# Tuning a nanobody against Ribonuclease 3

The target is the RNase III domain of Ribonuclease 3 from Gloeobacter violaceus.

Target sequence: LRRFAARFALSEPEALSWELLHRALIHPSWSAQEGGEDNDRLEFLGDEILRLLAAEFLYRADPELTVGEMTAVRSVLVSDVALAELAEGYDLGEFLVVGRSASGDERGRITRLADGFEAVIGALYLSTG

Starting nanobody, numbered sequentially along the chain: QVQLQESGGGLVQPGGSLRLSCAASGFTMNKNLLSWVRQAPGEGREWVSSIIWSRGYTYYADSVKGRFTIARDNVKNTLYLLMDSLKSDDTAVYYCARIDLLELSLLSWGQGTQVTVSS

In silico complex, binder last:
Amino acid sequence: LRRFAARFALSEPEALSWELLHRALIHPSWSAQEGGEDNDRLEFLGDEILRLLAAEFLYRADPELTVGEMTAVRSVLVSDVALAELAEGYDLGEFLVVGRSASGDERGRITRLADGFEAVIGALYLSTG
Amino acid sequence: QVQLQESGGGLVQPGGSLRLSCAASGFTMNKNLLSWVRQAPGEGREWVSSIIWSRGYTYYADSVKGRFTIARDNVKNTLYLLMDSLKSDDTAVYYCARIDLLELSLLSWGQGTQVTVSS
């Protein structure tokens, strides 16, 4: 867990909630079998944060971008495929806790990675703001 | 130094076809979102199409879906836009752009290539 957190190059690592970060890594397929908490609510929060960050990026990237351009590109930037690419850049797949029934096809893996990444963002947001 | 250079524009009749190219240099392609954007005379820019380079997933604006195809060539580091069934409304300067997915702070633009569809 500590090794995973280091990949985000955090400026204030002591502010991290290790409980939240651990929860972000627990896919609902695991909690469905074993009980306990999972990353579902953190994913919900993280989705909104990623949409905000993408919008802020586009707003700052080029003042001549139209709202139409920003809307279209934001939807691609926060797509499951794009988020899975980000998640693989941080080796998130090594740290996700999934149930045995979730180890299926590549599309399912993309979705799990994207959901996990969103949940990690949610956990980081709650920890640091 | 990141560079994007478009080519392949020109004058074409309605119903015709063109292939635009965007040659890329100065960055590793596989963690990038590549896009085509166009700007018609006197109008704001309009997003046309995007591709997530590493996996080849493609996205299109409704106005071009079924007529345009975005494609990539990993060997040549070149992005393409295959335009079929061209209409006068497609007349515009076409730009390629890239966003580094890992940093989300790197937006680079090409210089543009003119496409003119005249009846």

Every structure and outcome here comes from a model's prediction, not from an experiment.

## K31G+R55Y+L106E

K31G+R55Y+L106E is predicted to make the binder more potent than the starting design. In CDR2, Arg55 forms salt bridges with target Glu85, Glu88 and Glu106, but sits near the target's like-charged Arg109. Tyrosine instead packs against target Val81, Ala84, Glu85 and Ile110. In CDR1, Gly31 trades lysine's salt bridge with target Glu85 for a backbone hydrogen bond, while CDR3 position 106 only grazes target Phe57 either way.

No replacement can be credited alone. All three enter the parent, the best design so far, which changes only when a variant beats it.

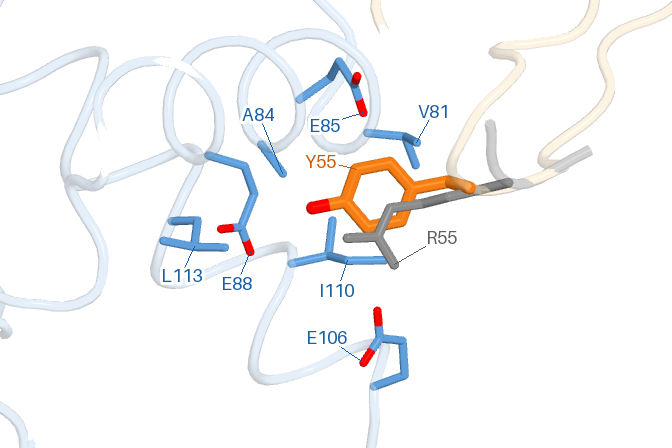
R55Y, with the old side chain gray, the new one orange and target residues, including Val81, Glu85 and Ile110, blue. Dashes in these pictures mark polar contacts in a single prediction; some don't hold up in repeat predictions, and the text doesn't count them.

## Y55R+L102S+S105E

In silico, the affinity of Y55R+L102S+S105E is about on par with the parent's. Arg55 recovers its salt bridges, along with its uneasy proximity to target Arg109. In CDR3, Ser102 gives up leucine's packing against target Leu86, and position 105 still only brushes target Phe57. Gains in charge pairing may offset lost packing. The parent stays.

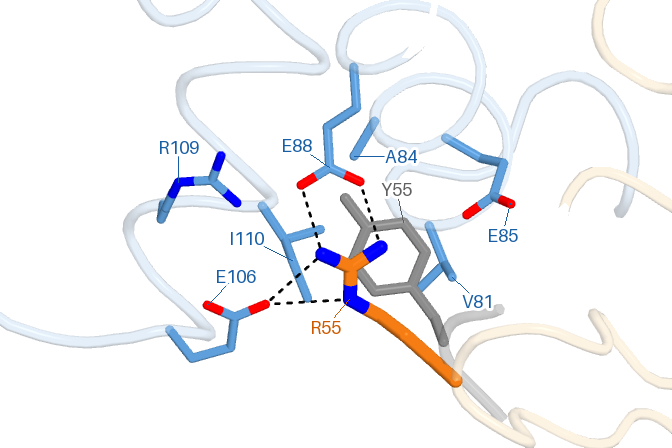
Y55R beside target Glu85, Glu88, Glu106 and Arg109.

## L33W+L104Y

With L33W+L104Y, predicted target binding is diminished. In CDR1, Trp33 keeps leucine's contacts with target Val76 and Leu77 and adds Val73. In CDR3, Tyr104 retains target Phe57 and Leu77 and reaches Leu1, Phe4 and Ala54. However, binder Ile52 and Tyr59 both lose target Val76, suggesting that the larger rings win their contacts by unsettling the fit elsewhere.

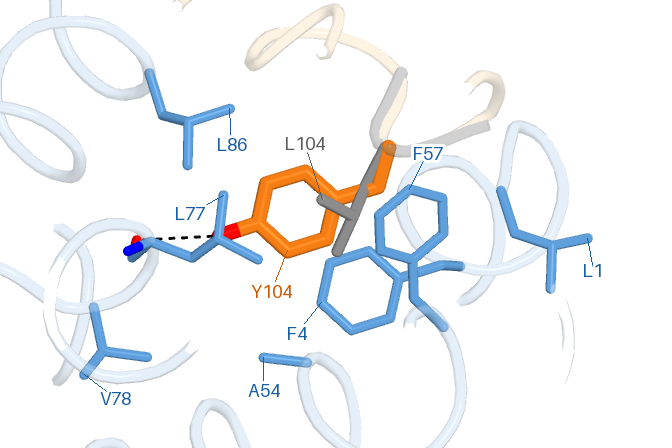
L104Y among target Leu1, Phe4, Ala54, Phe57 and Leu77.

## Y57I+L102W

What Y57I+L102W does to modelled binding is reduce it. In CDR2, Ile57 keeps target Val81 but loses tyrosine's contact with Ile110. Trp102 lies against target Gly89 and Tyr90 rather than Leu86. Binder Tyr55 gains hydrogen bonds, but these may not repay the lost hydrophobic packing: binder Ile52 leaves target Val76, and binder Leu104 leaves target Leu77.

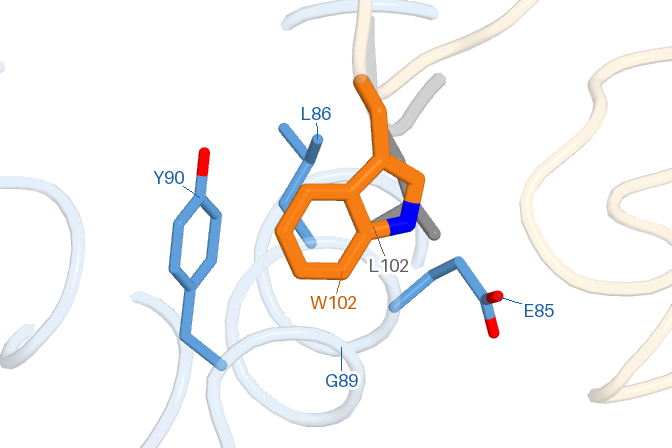
L102W near target Glu85, Leu86, Gly89 and Tyr90.

## I52Y+L104W

Given I52Y+L104W, the variant is expected to fall far short of the parent in binding. In the parent, Ile52 nestles against target Val76, Val81 and Ala82, and Leu104 against target Phe57 and Leu77. The variant cannot be placed reliably, so there are no new contacts to read. Crowding by the larger rings is a plausible cause.

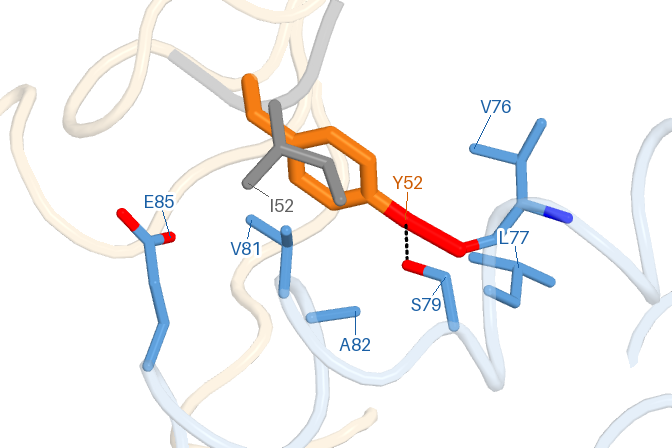
I52Y with target Val76, Val81 and Ala82.

## G31K+E106L

Relative to the parent, G31K+E106L seems to disfavor complex formation in the model. Lys31 loses glycine's backbone hydrogen bond and hardly reaches target Glu85, while binder Leu106 loses even the glancing contact with target Phe57. Framework Arg45 also drops its salt bridge to target Asp62. This variant is the starting design with only R55Y, so at least one of K31G and L106E appears to contribute.

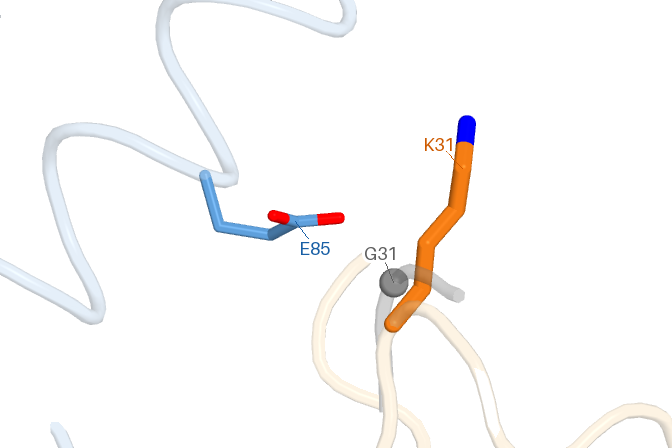
G31K next to target Glu85.

## G31H+L33W

G31H+L33W may render the binder far less potent than the parent, according to the prediction. The parent's Gly31 hydrogen-bonds to target Glu85, and its Leu33 rests on target Val76 and Leu77. No dependable arrangement emerges for the variant. CDR1 may have too little room for both rings.

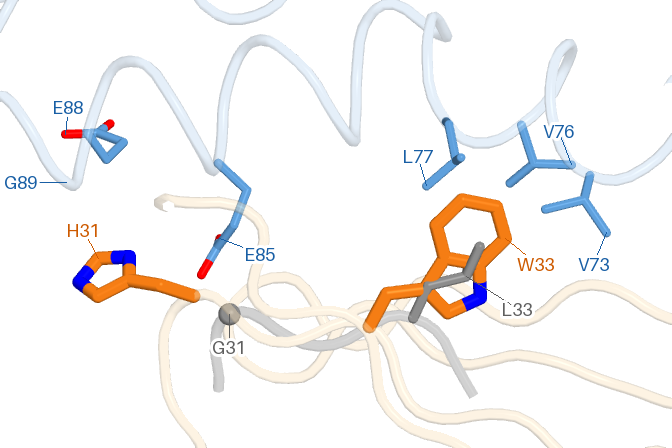
G31H and L33W with target Val73, Val76, Leu77 and Glu85.

## S54K+Y55V

In silico, the affinity of S54K+Y55V declines relative to the parent. Lys54 leans on target Glu85 without forming a salt bridge, and serine's hydrogen bond to it disappears. Val55 merely skims target Val81, leaving most of tyrosine's footprint empty. A positive charge beside an acidic residue does not guarantee a useful pairing.

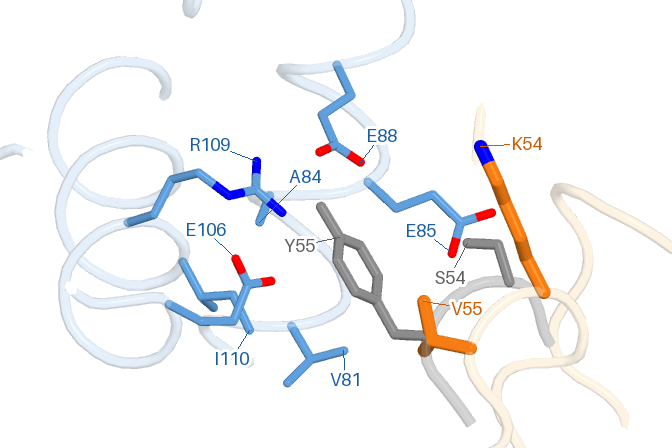
S54K and Y55V facing target Val81, Ala84, Glu85 and Ile110.

## L102H+L104M

With L102H+L104M, predicted target binding is enhanced. His102 keeps leucine's packing against target Leu86 and adds both packing and a hydrogen bond with Glu85. Histidine plausibly suits this border between greasy and acidic surface. Flexible Met104 touches target Phe57 and Leu77 just as leucine does. Their separate contributions are unknown, and both join the parent.

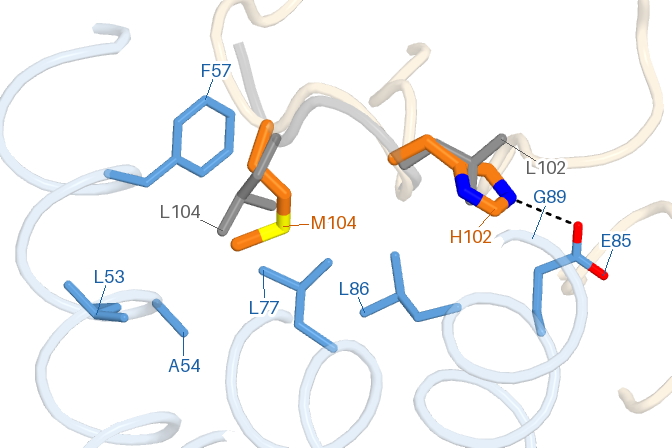
L102H and L104M with target Phe57, Leu77, Glu85 and Leu86.

## H102S+S105E+E106L

The computed effect of H102S+S105E+E106L is to reduce binding sharply. Ser102 loses histidine's hold on target Glu85 and scarcely meets Leu86. Glu105, at a previously marginal position, forms a salt bridge with target Arg2, while binder position 106 stays peripheral. Binder Ile52 and Met104 lose target Val76 and Phe57, respectively. New charge pairing apparently cannot cover these losses.

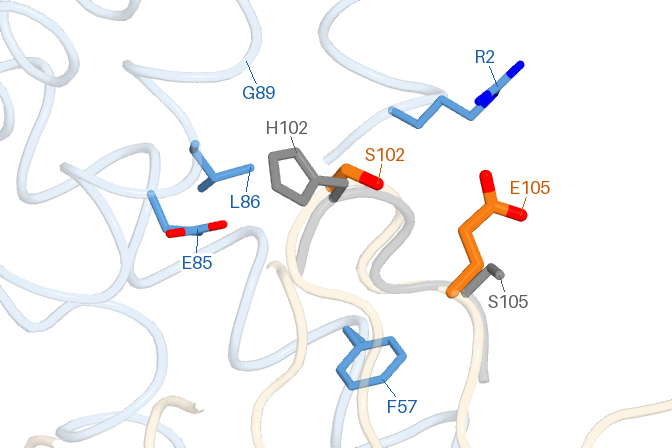
H102S and S105E with target Arg2, Phe57, Glu85 and Leu86.

## L34V+Y55R+H102Y

Given L34V+Y55R+H102Y, the variant is expected to bind less well than the parent. Binder position 34 makes no lasting target contact either way. Arg55 exchanges part of tyrosine's packing for salt bridges, again near target Arg109. Tyr102 bonds to the backbone of target Glu85 instead of its side chain, and binder Met104 loses target Leu77. The cost cannot be pinned on one replacement.

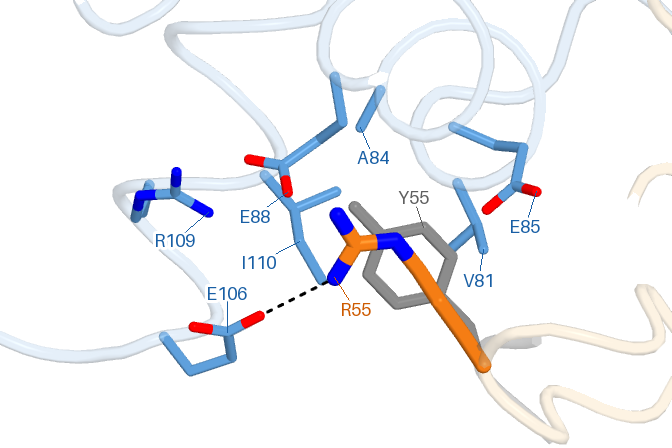
Y55R among target Val81, Glu85, Glu88, Glu106 and Arg109.

## I52E+Y55V+H102I

Relative to the parent, I52E+Y55V+H102I is predicted to strongly disfavor complex formation. With no trustworthy structure for the variant, the explanation rests on the parent. Glu52 would bring a charge to the target's nonpolar Val76, Val81 and Ala82, Val55 would cover less surface than tyrosine, and Ile102 could not make histidine's hydrogen bond to target Glu85.

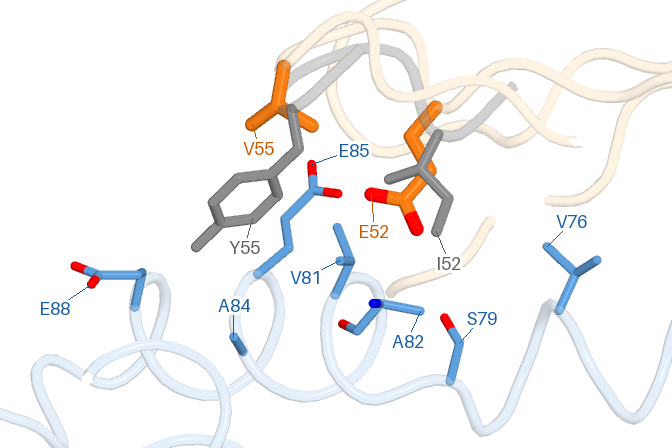
I52E and Y55V with target Val76, Val81, Ala82 and Glu85.

## H102Y+M104L+L107I

H102Y+M104L+L107I may leave the binder about as potent as the parent, the model suggests. Tyr102 retains hydrogen bonding to target Glu85 and extends to Gly89 and Tyr90. In CDR3, Ile107 adds target Phe57 to leucine's Ala61 and Leu65. Meanwhile, binder positions 99 and 104 both lose target Leu77. Gains and losses seem to cancel, and the parent is kept.

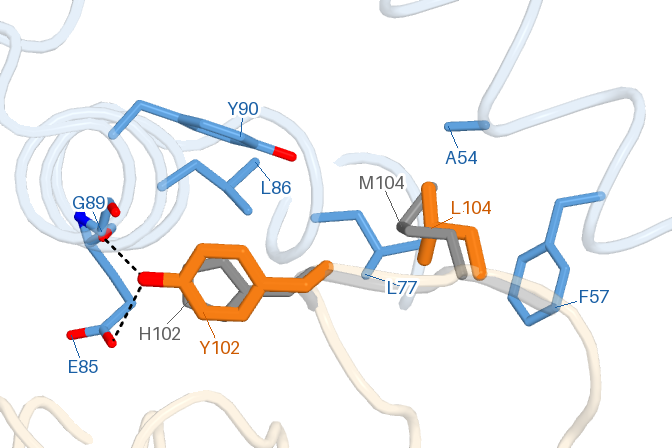
H102Y and M104L with target Phe57, Leu77, Glu85 and Tyr90.

## G31E+Y59W+E106I

With G31E+Y59W+E106I, computed target binding is diminished. Glu31 forfeits glycine's backbone hydrogen bond to target Glu85 and brings a like charge nearby, which may repel it. Trp59 contacts target Val76 as tyrosine does, and binder position 106 still only grazes target Phe57. Elsewhere, binder Ile52 slips off target Val76, and binder Met104 off target Phe57.

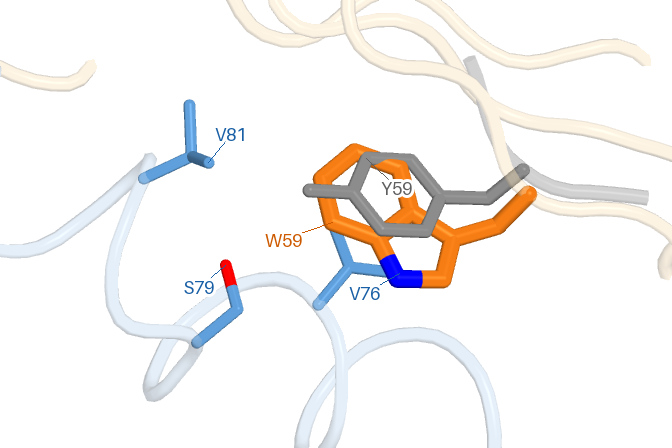
Y59W beside target Val76, Ser79 and Val81.

## Y57S+L107I

What Y57S+L107I does to predicted binding is improve it. Ser57 keeps target Val81 but not tyrosine's contact with Ile110, and Ile107 packs against target Ala61 and Leu65 as leucine does. Binder Leu33 loses target Leu77. The contacts do not explain this gain, though a subtler improvement in fit is possible. Both replacements join the parent.

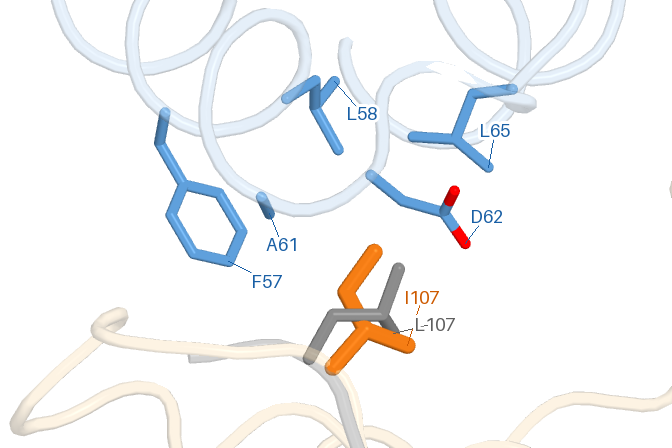
L107I near target Phe57, Ala61 and Leu65.

## Y55I+Y59L

Given Y55I+Y59L, binding is expected to fall well below the parent's. Binder Tyr55 covers target Val81, Ala84, Glu85 and Ile110, and binder Tyr59 rests on target Val76. Without those rings, the model finds no convincing placement. Hydrophobicity alone may be insufficient at one or both positions, with tyrosine's reach and flat face also mattering.

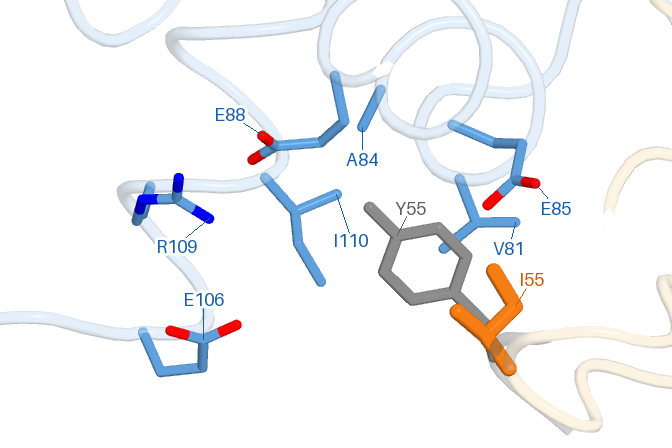
Y55I with target Val81, Ala84, Glu85 and Ile110.

## M104F+E106P+I107L

Relative to the parent, M104F+E106P+I107L seems to heavily disfavor the modelled complex. Phe104 keeps target Phe57 but swaps Leu77 for Leu86, while Leu107 keeps target Ala61 but swaps Leu65 for Phe57. Pro106 loses glutamate's faint target contact and may constrain the loop's backbone. The losses reach the framework, where Arg45 gives up its salt bridge to target Glu69 and Trp109 its hydrogen bond to target Asp62.

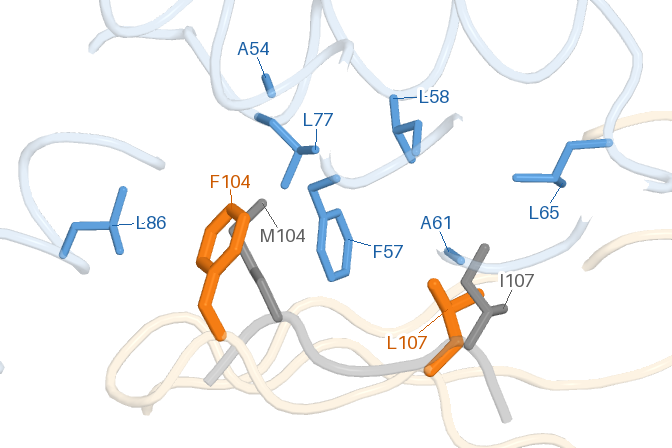
M104F and I107L with target Phe57, Ala61, Leu65, Leu77 and Leu86.

## L33S+Y59Q

L33S+Y59Q is predicted to render the binder less potent than the parent. Ser33 retains only a trace of leucine's contact with target Val76, although Gln59 still packs there as tyrosine does. Binder Ile52 also leaves that valine, and binder His102 lets go of target Glu85. Thinning the nonpolar cover on the valine may loosen the wider interface.

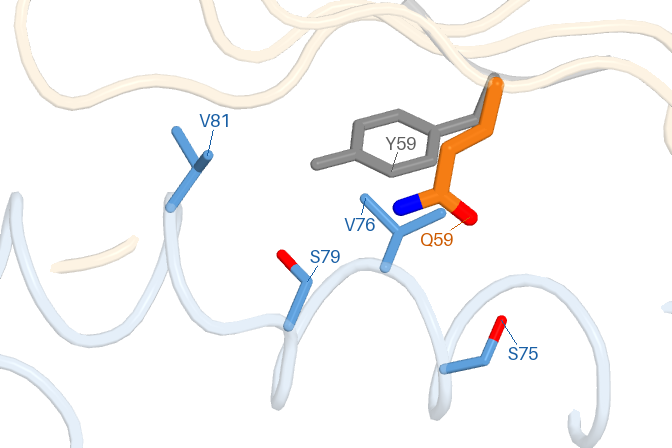
Y59Q near target Ser75, Val76, Ser79 and Val81.

## The resulting design

The best design carries K31G+R55Y+Y57S+L102H+L104M+L106E+L107I. It is predicted to bind far better than the start, with moderate confidence in the modelled interface.

Final sequence: QVQLQESGGGLVQPGGSLRLSCAASGFTMNGNLLSWVRQAPGEGREWVSSIIWSYGSTYYADSVKGRFTIARDNVKNTLYLLMDSLKSDDTAVYYCARIDLHEMSEISWGQGTQVTVSS

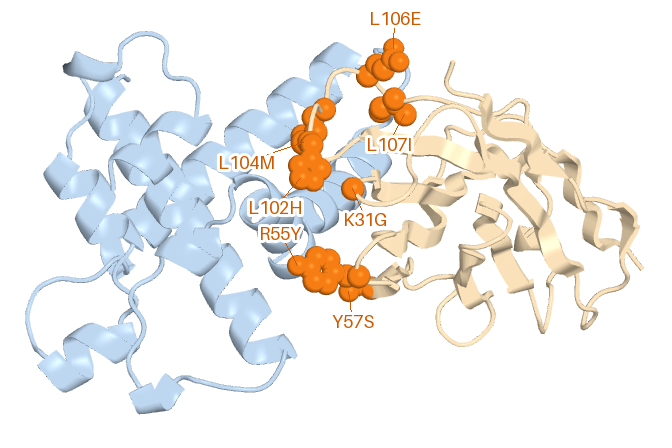
The whole final complex, with the target pale blue, the binder pale orange and side chains that differ from the start as orange spheres.

## What this target wants from a binder

The predictions favor well-fitted nonpolar side chains on the target's helices. Binder Leu33, Ile52 and Tyr59 surround target Val76, and every variant seen to lose the Ile52 contact there fares worse. Binder Ile99 and Met104 cover target Phe57 and Leu77, with leucine also workable at 104. Binder Ile107 supplies aliphatic packing against target Ala61 and Leu65.

Around target Glu85, the predictions favor hydrogen-bonding partners, binder Ser54 and His102, alongside the broad ring of Tyr55. Arginine at 55 and tyrosine at 102 each appear in a neutral variant, but neither in an improved one. The framework contributes too: Arg45 pairs with target Asp62 and Glu69, and Trp109 hydrogen-bonds to that aspartate. Binder Gly31, Ser57 and Glu106 belong to the favored combination despite their modest contacts.

The predictions disfavor variants with aromatic rings at binder positions 33, 52 or 104, a charge at 52, valine or isoleucine at 55, or replacements of Gly31, Tyr59 or Glu106. These changes all come in combinations, so each warning is an inference. Overall, preserving the central packing appears to matter more than adding contacts around its edge.